# A minibinder against a Pseudogymnoascus PPPDE domain-containing protein

A cysteine surrounded by glutamates and aspartates marks this site on the target, a PPPDE domain-containing protein from Pseudogymnoascus. Facing it is a helical minibinder of 71 residues. Every structure and binding outcome here is computed, not measured.

Target sequence: MPRLYIAMYEAGTGNYEHWALCVDGDGDNAPTIFEVSGEHGTFAKSAVQDEPESRLLHKRNIAVGEVNERDMPELLKVIDDAKVDNETTEWNCQDYVIEILETLYEECIIDEDDEEFKRGMKKAKDKYFGPL

Starting binder: SRAIDEMLPNLRATVDELKAQGVPVAESRAQLRAKYRQEKARVEAEEGPPTEAQKKQMRSGLQAFLREADQ

Here is the predicted structure of the unmutated complex.
């Protein structure tokens, strides 16, 4: 079953870490990194196959559960449909990741009983934008 | 809530129709999730944003029907 995790990166110019949602690749394929880049008002989506640990300023990965392969099309649809909010001042790359993960959980793409998701979301939310 | 109580029969009807039509599992799961999104939007429109307890009730219902659709 493909694993999900949040890759976290040292802040470049802001006061918060950059987050990306990563999804295991098939077999020997690299994971896919889903994220937004830019700043408030200019955030843009991207999806790139790459090793998140090899990218500059990588700090940690937080595991957030797994998805059955049969649900991968629905996972990709959720990510493709995910909104980028360039209107709300406080919205950033971390909200993008959290909102996708919450939707995956609410639609049972991540199992209701996935303990790794519950623990990982708690760890991520403890690091969420603002004082930790 | 009344809106959430109506969701379960609507999802039941969807599962029964998919089974009667012989829809493959992958398509059945996708159609069931599409119906769930519609029902969730209706619940929010009628009663506002759901509480965490109401979200759990809706997820548990969907999970049960997804597991049934796998059979």
């Amino acid at each position: 079953m493909p694993r999900l995790y949040i890759a976290m990166y040292e802040a470049g110019t802001g006061n918060y870490e950059h987050w990306a949602l990563c999804v295991d690749g098939d077999g020997d394929n690299a994971p896919t990194i889903f994220e937004v880049s830019g700043e408030h008002g200019t955030f843009a989506k991207s999806a790139v196959q790459d090793e998140p640990e090899s990218r500059l300023l990588h700090k940690r990965n937080i595991a957030v559960g797994e998805v059955n392969e049969r649900d991968m099309p629905e996972l990709l649809k959720v990510i493709d449909d995910a909104k980028v909010d360039n209107e709300t001042t406080e919205w950033n790359c971390q909200d993008y990741v959290i909102e996708i993960l919450e939707t995956l959980y609410e639609e049972c793409i991540i199992d209701e009983d996935d303990e790794e998701f519950k623990r990982g979301m708690k760890k991520a939310k403890d690091k969420y934008f603002g004082p930790l | 809530s009344r809106a959430i109580d109506e969701m379960l029969p609507n999802l039941r009807a969807t599962v029964d129709e998919l089974k009667a039509q012989g829809v493959p599992v992958a398509e059945s799961r996708a159609q069931l999730r599409a119906k769930y999104r519609q029902e969730k939007a209706r619940v929010e429109a009628e009663e506002g944003p759901p509480t965490e307890a109401q979200k759990k009730q809706m997820r548990s219902g969907l999970q049960a029907f997804l597991r049934e659709a796998d059979q």

That cysteine, target Cys108, lies in a loop between the acidic pair Glu106 and Glu107 and the acidic run Asp111 to Asp113. The binder's third helix covers this stretch, while its second reaches target Arg70, Asp71, Glu74 and Glu107. Each variant alters the template, meaning the best binder so far.

## Leucine 62 to phenylalanine

With phenylalanine replacing leucine 62, binding is expected to increase over the starting design. In the third helix, the leucine rests against target Glu107 and Cys108, whereas the ring touches only the cysteine. A broad aromatic face plausibly suits the polarizable sulfur, though binder Lys56 also gains a salt bridge to target Glu112. This variant becomes the template.

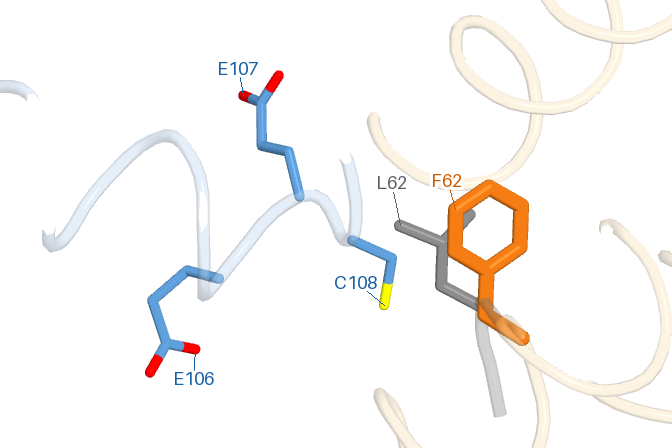
Leucine 62 to phenylalanine beside target Glu106, Glu107 and Cys108, with the old side chain gray, the new one orange and target residues blue. Each close-up shows one of several predicted models, with close polar atoms joined by dashes; some don't hold up in repeat predictions, and the text doesn't count them.

## Arginine 59 to leucine

Following the change of arginine 59 to leucine, the complex shows impaired predicted binding. This third-helix arginine lies across target Tyr105, Glu106, Cys108 and Glu112 and pairs with both glutamates. Leucine keeps much of the packing but cannot form salt bridges, which probably explains the loss. Arg59 stays.

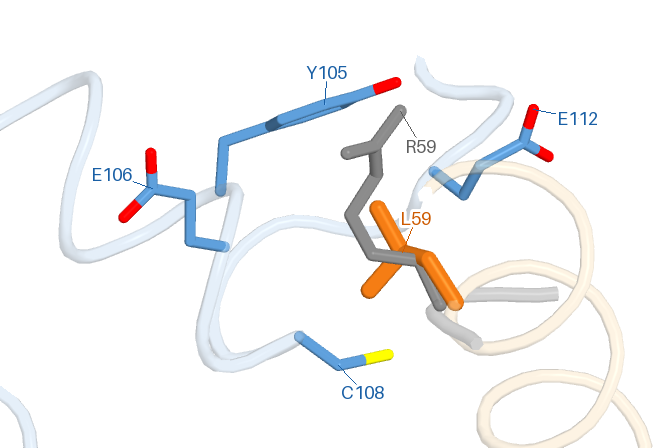
Arginine 59 to leucine, with target Tyr105, Glu106, Cys108 and Glu112.

## Serine 28 to alanine, lysine 55 to glutamate, phenylalanine 62 to leucine

Carrying serine 28 to alanine, lysine 55 to glutamate and phenylalanine 62 to leucine, the binder is predicted to bind worse than the template. Position 28, in the second helix, has no lasting target contact either way. Glu55 puts a negative charge near target Glu106, which the lysine only grazed, and Leu62 undoes the earlier gain. Either could be responsible, and none of the three is kept.

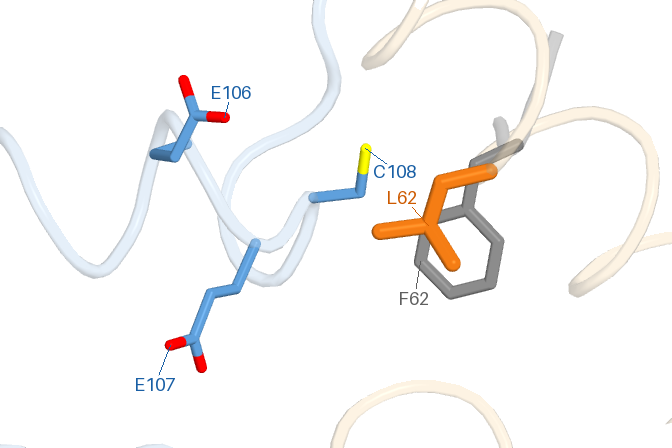
Phenylalanine 62 to leucine, with target Glu106, Glu107 and Cys108.

## Glutamine 63 to aspartate

Once glutamine 63 becomes aspartate, binding is expected to fall sharply. The template's glutamine, in the third helix, leans on target Asp111 and Glu112 and hydrogen-bonds to the Glu112 backbone. Aspartate retains a backbone bond but brings its carboxylate close to Asp111, so repulsion is a likely cost. Gln63 remains.

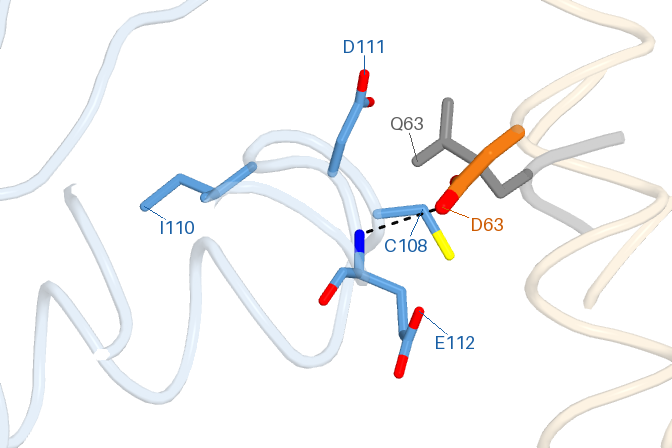
Glutamine 63 to aspartate, with target Cys108, Ile110, Asp111 and Glu112.

## Glutamine 63 to arginine

After glutamine 63 changes to arginine, the modelled complex shows weaker binding. Arginine forms salt bridges with target Asp111, Glu112 and Asp113, but gives up the glutamine's packing and backbone bond, and binder Arg67 loses its bridge to Asp113. Close fit seems to matter more here than opposite charge, and the template stands.

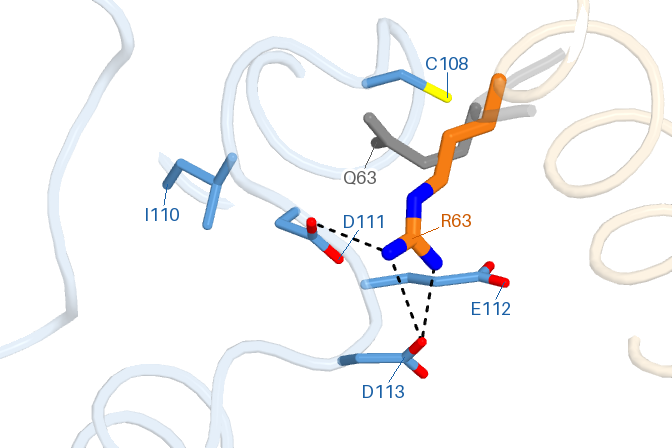
Glutamine 63 to arginine, with target Cys108 and Ile110 through Asp113.

## Arginine 59 to histidine

With histidine in place of arginine 59, the binder is predicted to bind less well than the template. Histidine touches the same target residues and hydrogen-bonds to Glu112 and the Tyr105 backbone, but it is shorter and mostly uncharged. As with leucine, the salt bridges vanish, suggesting that this position needs its charge. Arginine is retained.

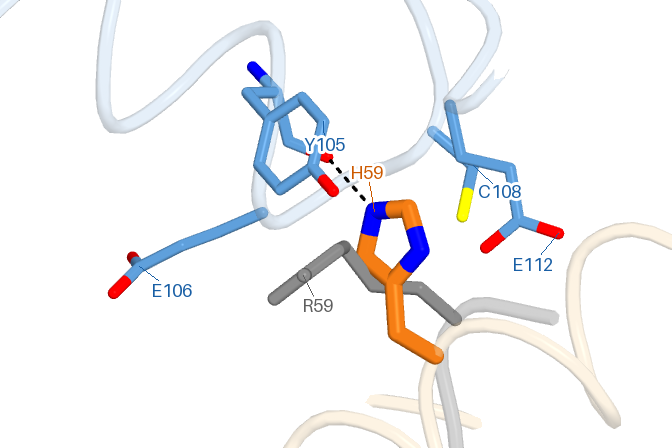
Arginine 59 to histidine, with target Tyr105, Glu106, Cys108 and Glu112.

## Serine 28 to alanine, phenylalanine 62 to methionine, glutamine 63 to phenylalanine

When serine 28 to alanine, phenylalanine 62 to methionine and glutamine 63 to phenylalanine are combined, binding is expected to decrease. Ala28 stays off the interface and Met62 still meets target Cys108. Phe63 covers target Cys108, Asp111 and Glu112, but its ring cannot replace the amide's hydrogen bond. That may be the cost, although the effects cannot be separated. All three are dropped.

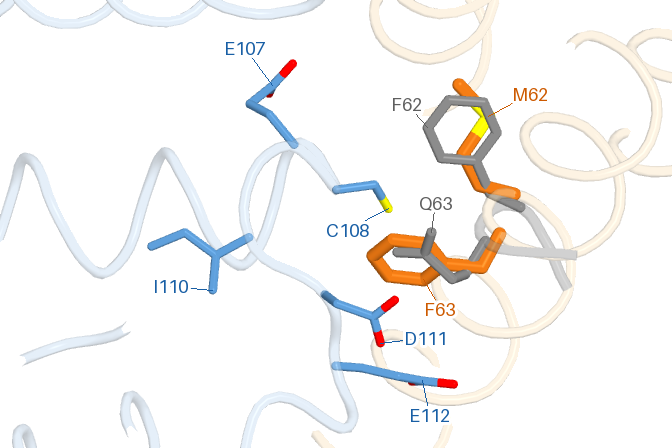
Glutamine 63 to phenylalanine and phenylalanine 62 to methionine, with target Glu107, Cys108 and Ile110 through Glu112.

## Arginine 29 to tyrosine

Following the substitution of arginine 29 to tyrosine, predicted binding is impaired. From the second helix, both side chains lie against target Arg70, but tyrosine trades the salt bridge to target Asp71 for packing and a hydrogen bond. A neutral hydroxyl is presumably the poorer partner for that carboxylate. Arg29 stays.

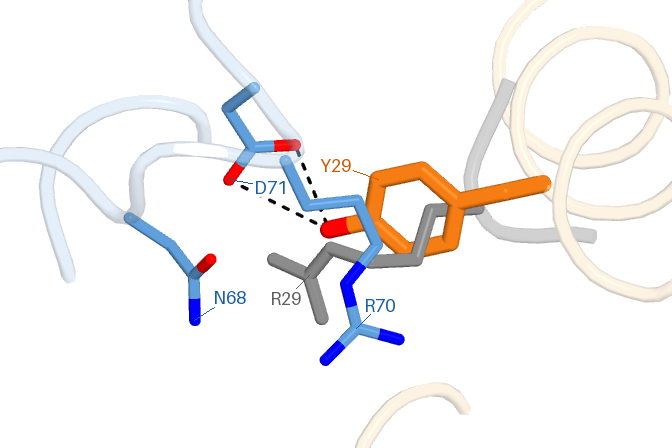
Arginine 29 to tyrosine, with target Asn68, Arg70 and Asp71.

## Serine 60 to threonine

Carrying serine 60 to threonine, the binder is predicted to bind better than the template. Either residue only brushes target Glu112 from the third helix. Nearby, binder Gln63 gains a hydrogen bond to target Asp111, while binder Arg59 loses its bridge to Glu112, so the contacts offer no clear explanation. Thr60 joins the template.

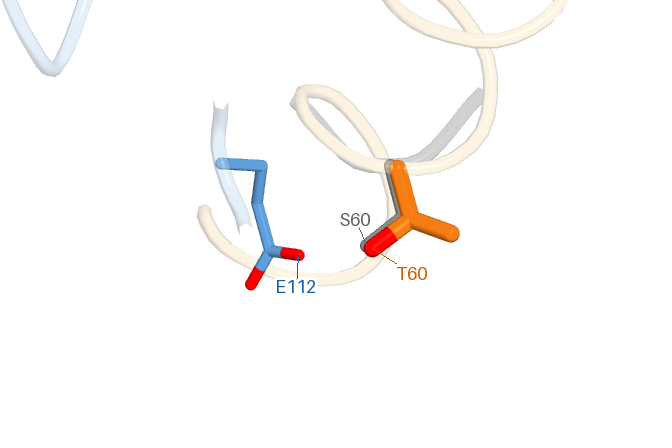
Serine 60 to threonine, with target Glu112.

## Leucine 8 to methionine

Once leucine 8 becomes methionine, binding is expected to stay about level. This exchanges similar hydrophobic side chains in the first helix, and neither engages the target. The template keeps leucine.

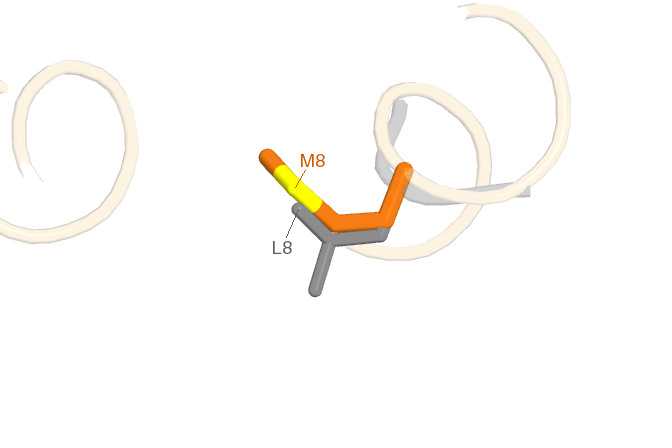
Leucine 8 to methionine, with no target residue near enough to draw.

## Alanine 20 to glutamate

After alanine 20 changes to glutamate, the complex shows essentially unchanged predicted binding. This first-helix position also lies away from the target, which probably makes the added negative charge harmless. Alanine is retained.

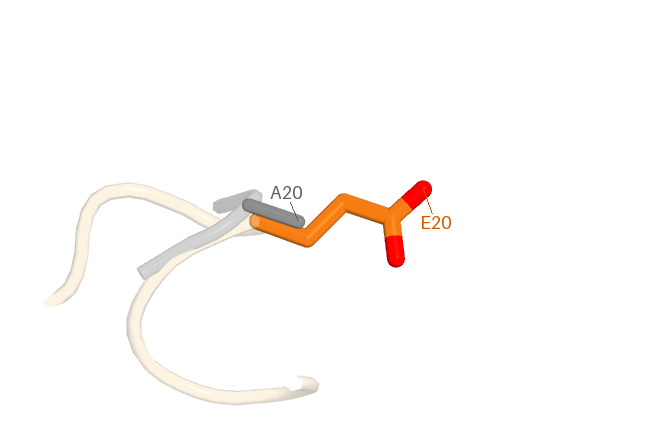
Alanine 20 to glutamate, with no target residue within drawing range.

## Threonine 60 to phenylalanine

With phenylalanine replacing threonine 60, the binder is predicted to bind worse than the template. Despite its size, the ring only skims target Glu112, and binder Gln63 loses its hydrogen bond to target Asp111. Position 60 may therefore act indirectly, through its neighbours. Thr60 stays.

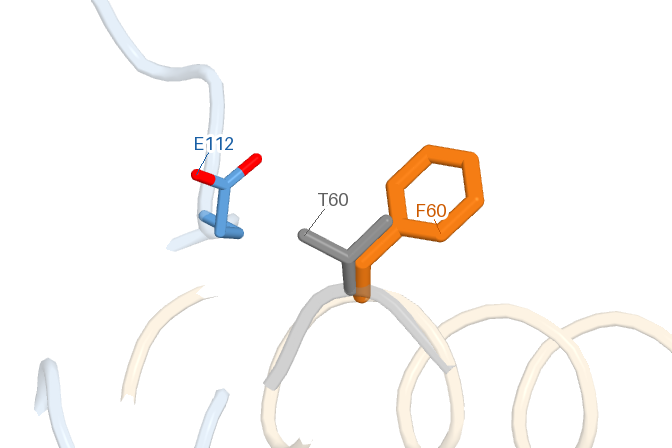
Threonine 60 to phenylalanine, with target Glu112.

## Lysine 55 to arginine, glutamine 57 to valine, alanine 69 to leucine

With lysine 55 to arginine, glutamine 57 to valine and alanine 69 to leucine together, binding is expected to increase. All lie in the third helix. Where lysine hardly reached target Glu106, the longer arginine forms a salt bridge, while positions 57 and 69 have no persistent target contact before or after. The bridge is a tempting explanation, but the other substitutions could contribute through the binder's fold. All three enter the template.

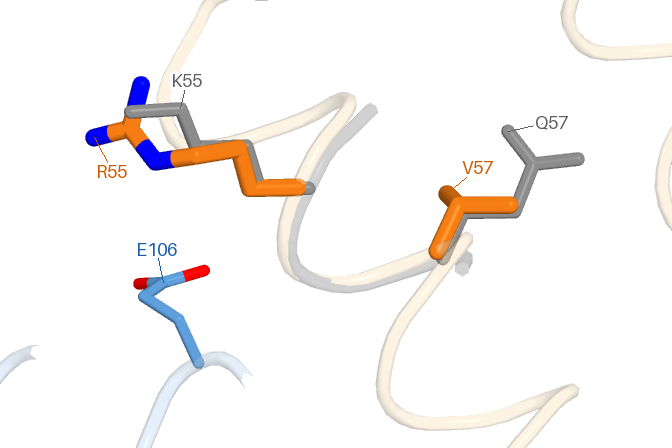
Lysine 55 to arginine and glutamine 57 to valine, with target Glu106.

## Lysine 56 to arginine

Following the change of lysine 56 to arginine, modelled binding is about the same. Packing against target Glu112 gives way to a salt bridge, whose benefit may be offset by the cost of stripping water from the charges. The template keeps Lys56.

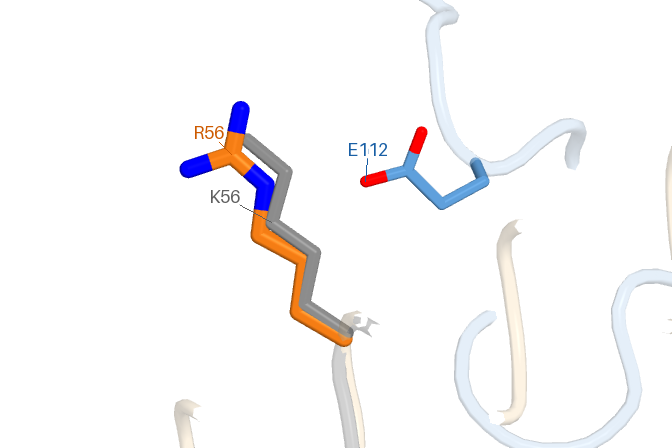
Lysine 56 to arginine, with target Glu112.

## Arginine 67 to tyrosine

Carrying arginine 67 to tyrosine, the binder is predicted to bind much like the template. Near the end of the third helix, salt bridges to target Asp111 and Asp113 are replaced by a hydrogen bond to Asp111. Charge appears dispensable here, but with nothing gained, Arg67 remains.

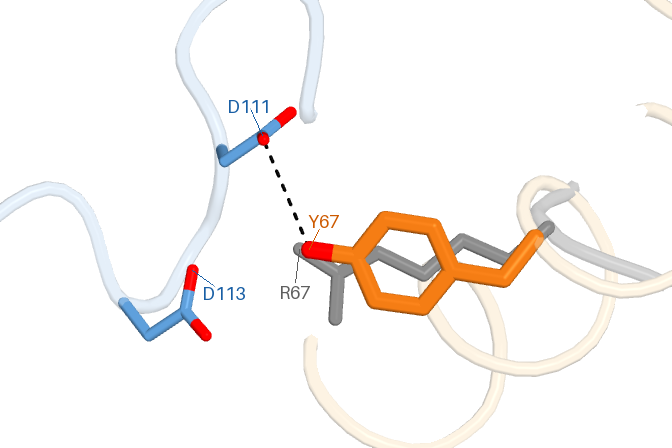
Arginine 67 to tyrosine, with target Asp111 and Asp113.

## Glutamine 63 to asparagine

Once glutamine 63 becomes asparagine, binding is expected to drop steeply. The shorter amide hydrogen-bonds to target Asp111, but loses the packing against Cys108 and Asp111 and the bond to the Glu112 backbone. Since the equally short aspartate also fares very poorly, reach seems important quite apart from charge. Glutamine is kept.

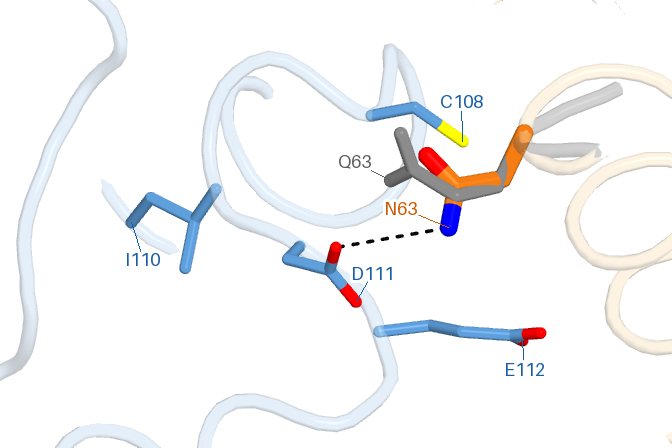
Glutamine 63 to asparagine, with target Cys108, Ile110, Asp111 and Glu112.

## Arginine 55 to glutamate

After arginine 55 changes to glutamate, the complex shows severely impaired predicted binding. The salt bridge to target Glu106 disappears, and the glutamate, probably repelled, finds no stable partner on the target. Made alone, this substitution shows that position 55 matters in the model, though it does not compare arginine with lysine. Arg55 stays.

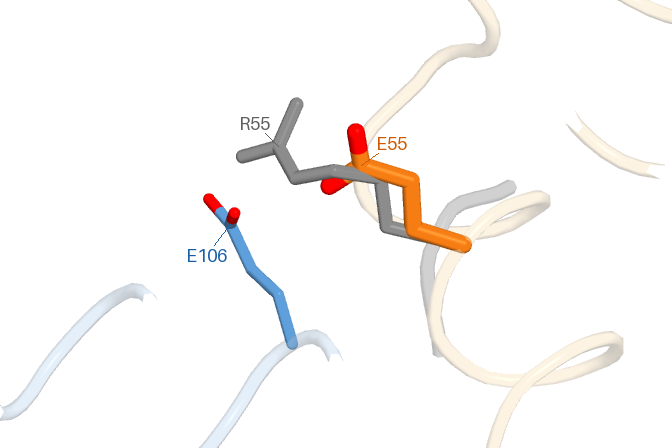
Arginine 55 to glutamate, with target Glu106.

## The final design and what the target favors

The best design carries lysine 55 to arginine, glutamine 57 to valine, serine 60 to threonine, leucine 62 to phenylalanine and alanine 69 to leucine. It is predicted to bind far better than the starting binder, and its interface is modelled with confidence.

Final binder: SRAIDEMLPNLRATVDELKAQGVPVAESRAQLRAKYRQEKARVEAEEGPPTEAQRKVMRTGFQAFLRELDQ

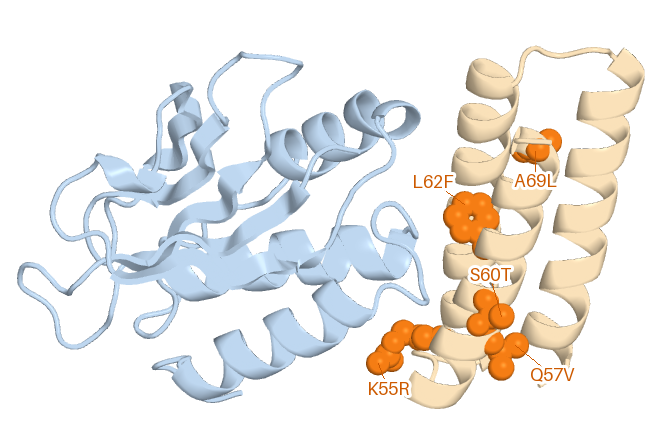
The whole final complex, with the target pale blue, the binder pale orange and side chains that differ from the start as orange spheres.

The predictions favor well-placed positive charges around a closely packed center. Binder Arg55 and Arg59 pair with target Glu106, and binder Arg29 with target Asp71. Binder Arg33 also bridges to Asp71, and binder Arg37 and Lys40 to target Glu107, although these positions are untested. At the center, the preferred binder residues are phenylalanine at 62, against target Cys108, and glutamine at 63, long enough to pack along the loop and reach its backbone. Threonine is favored at 60, for less obvious reasons.

The same predictions argue against acidic residues at binder positions 55 and 63, neutral replacements at 29 and 59, a bulky ring at 60 and a shorter side chain at 63. Extra salt bridges are no guarantee of stronger predicted binding: arginine adds nothing evident at 56 and does worse than glutamine at 63.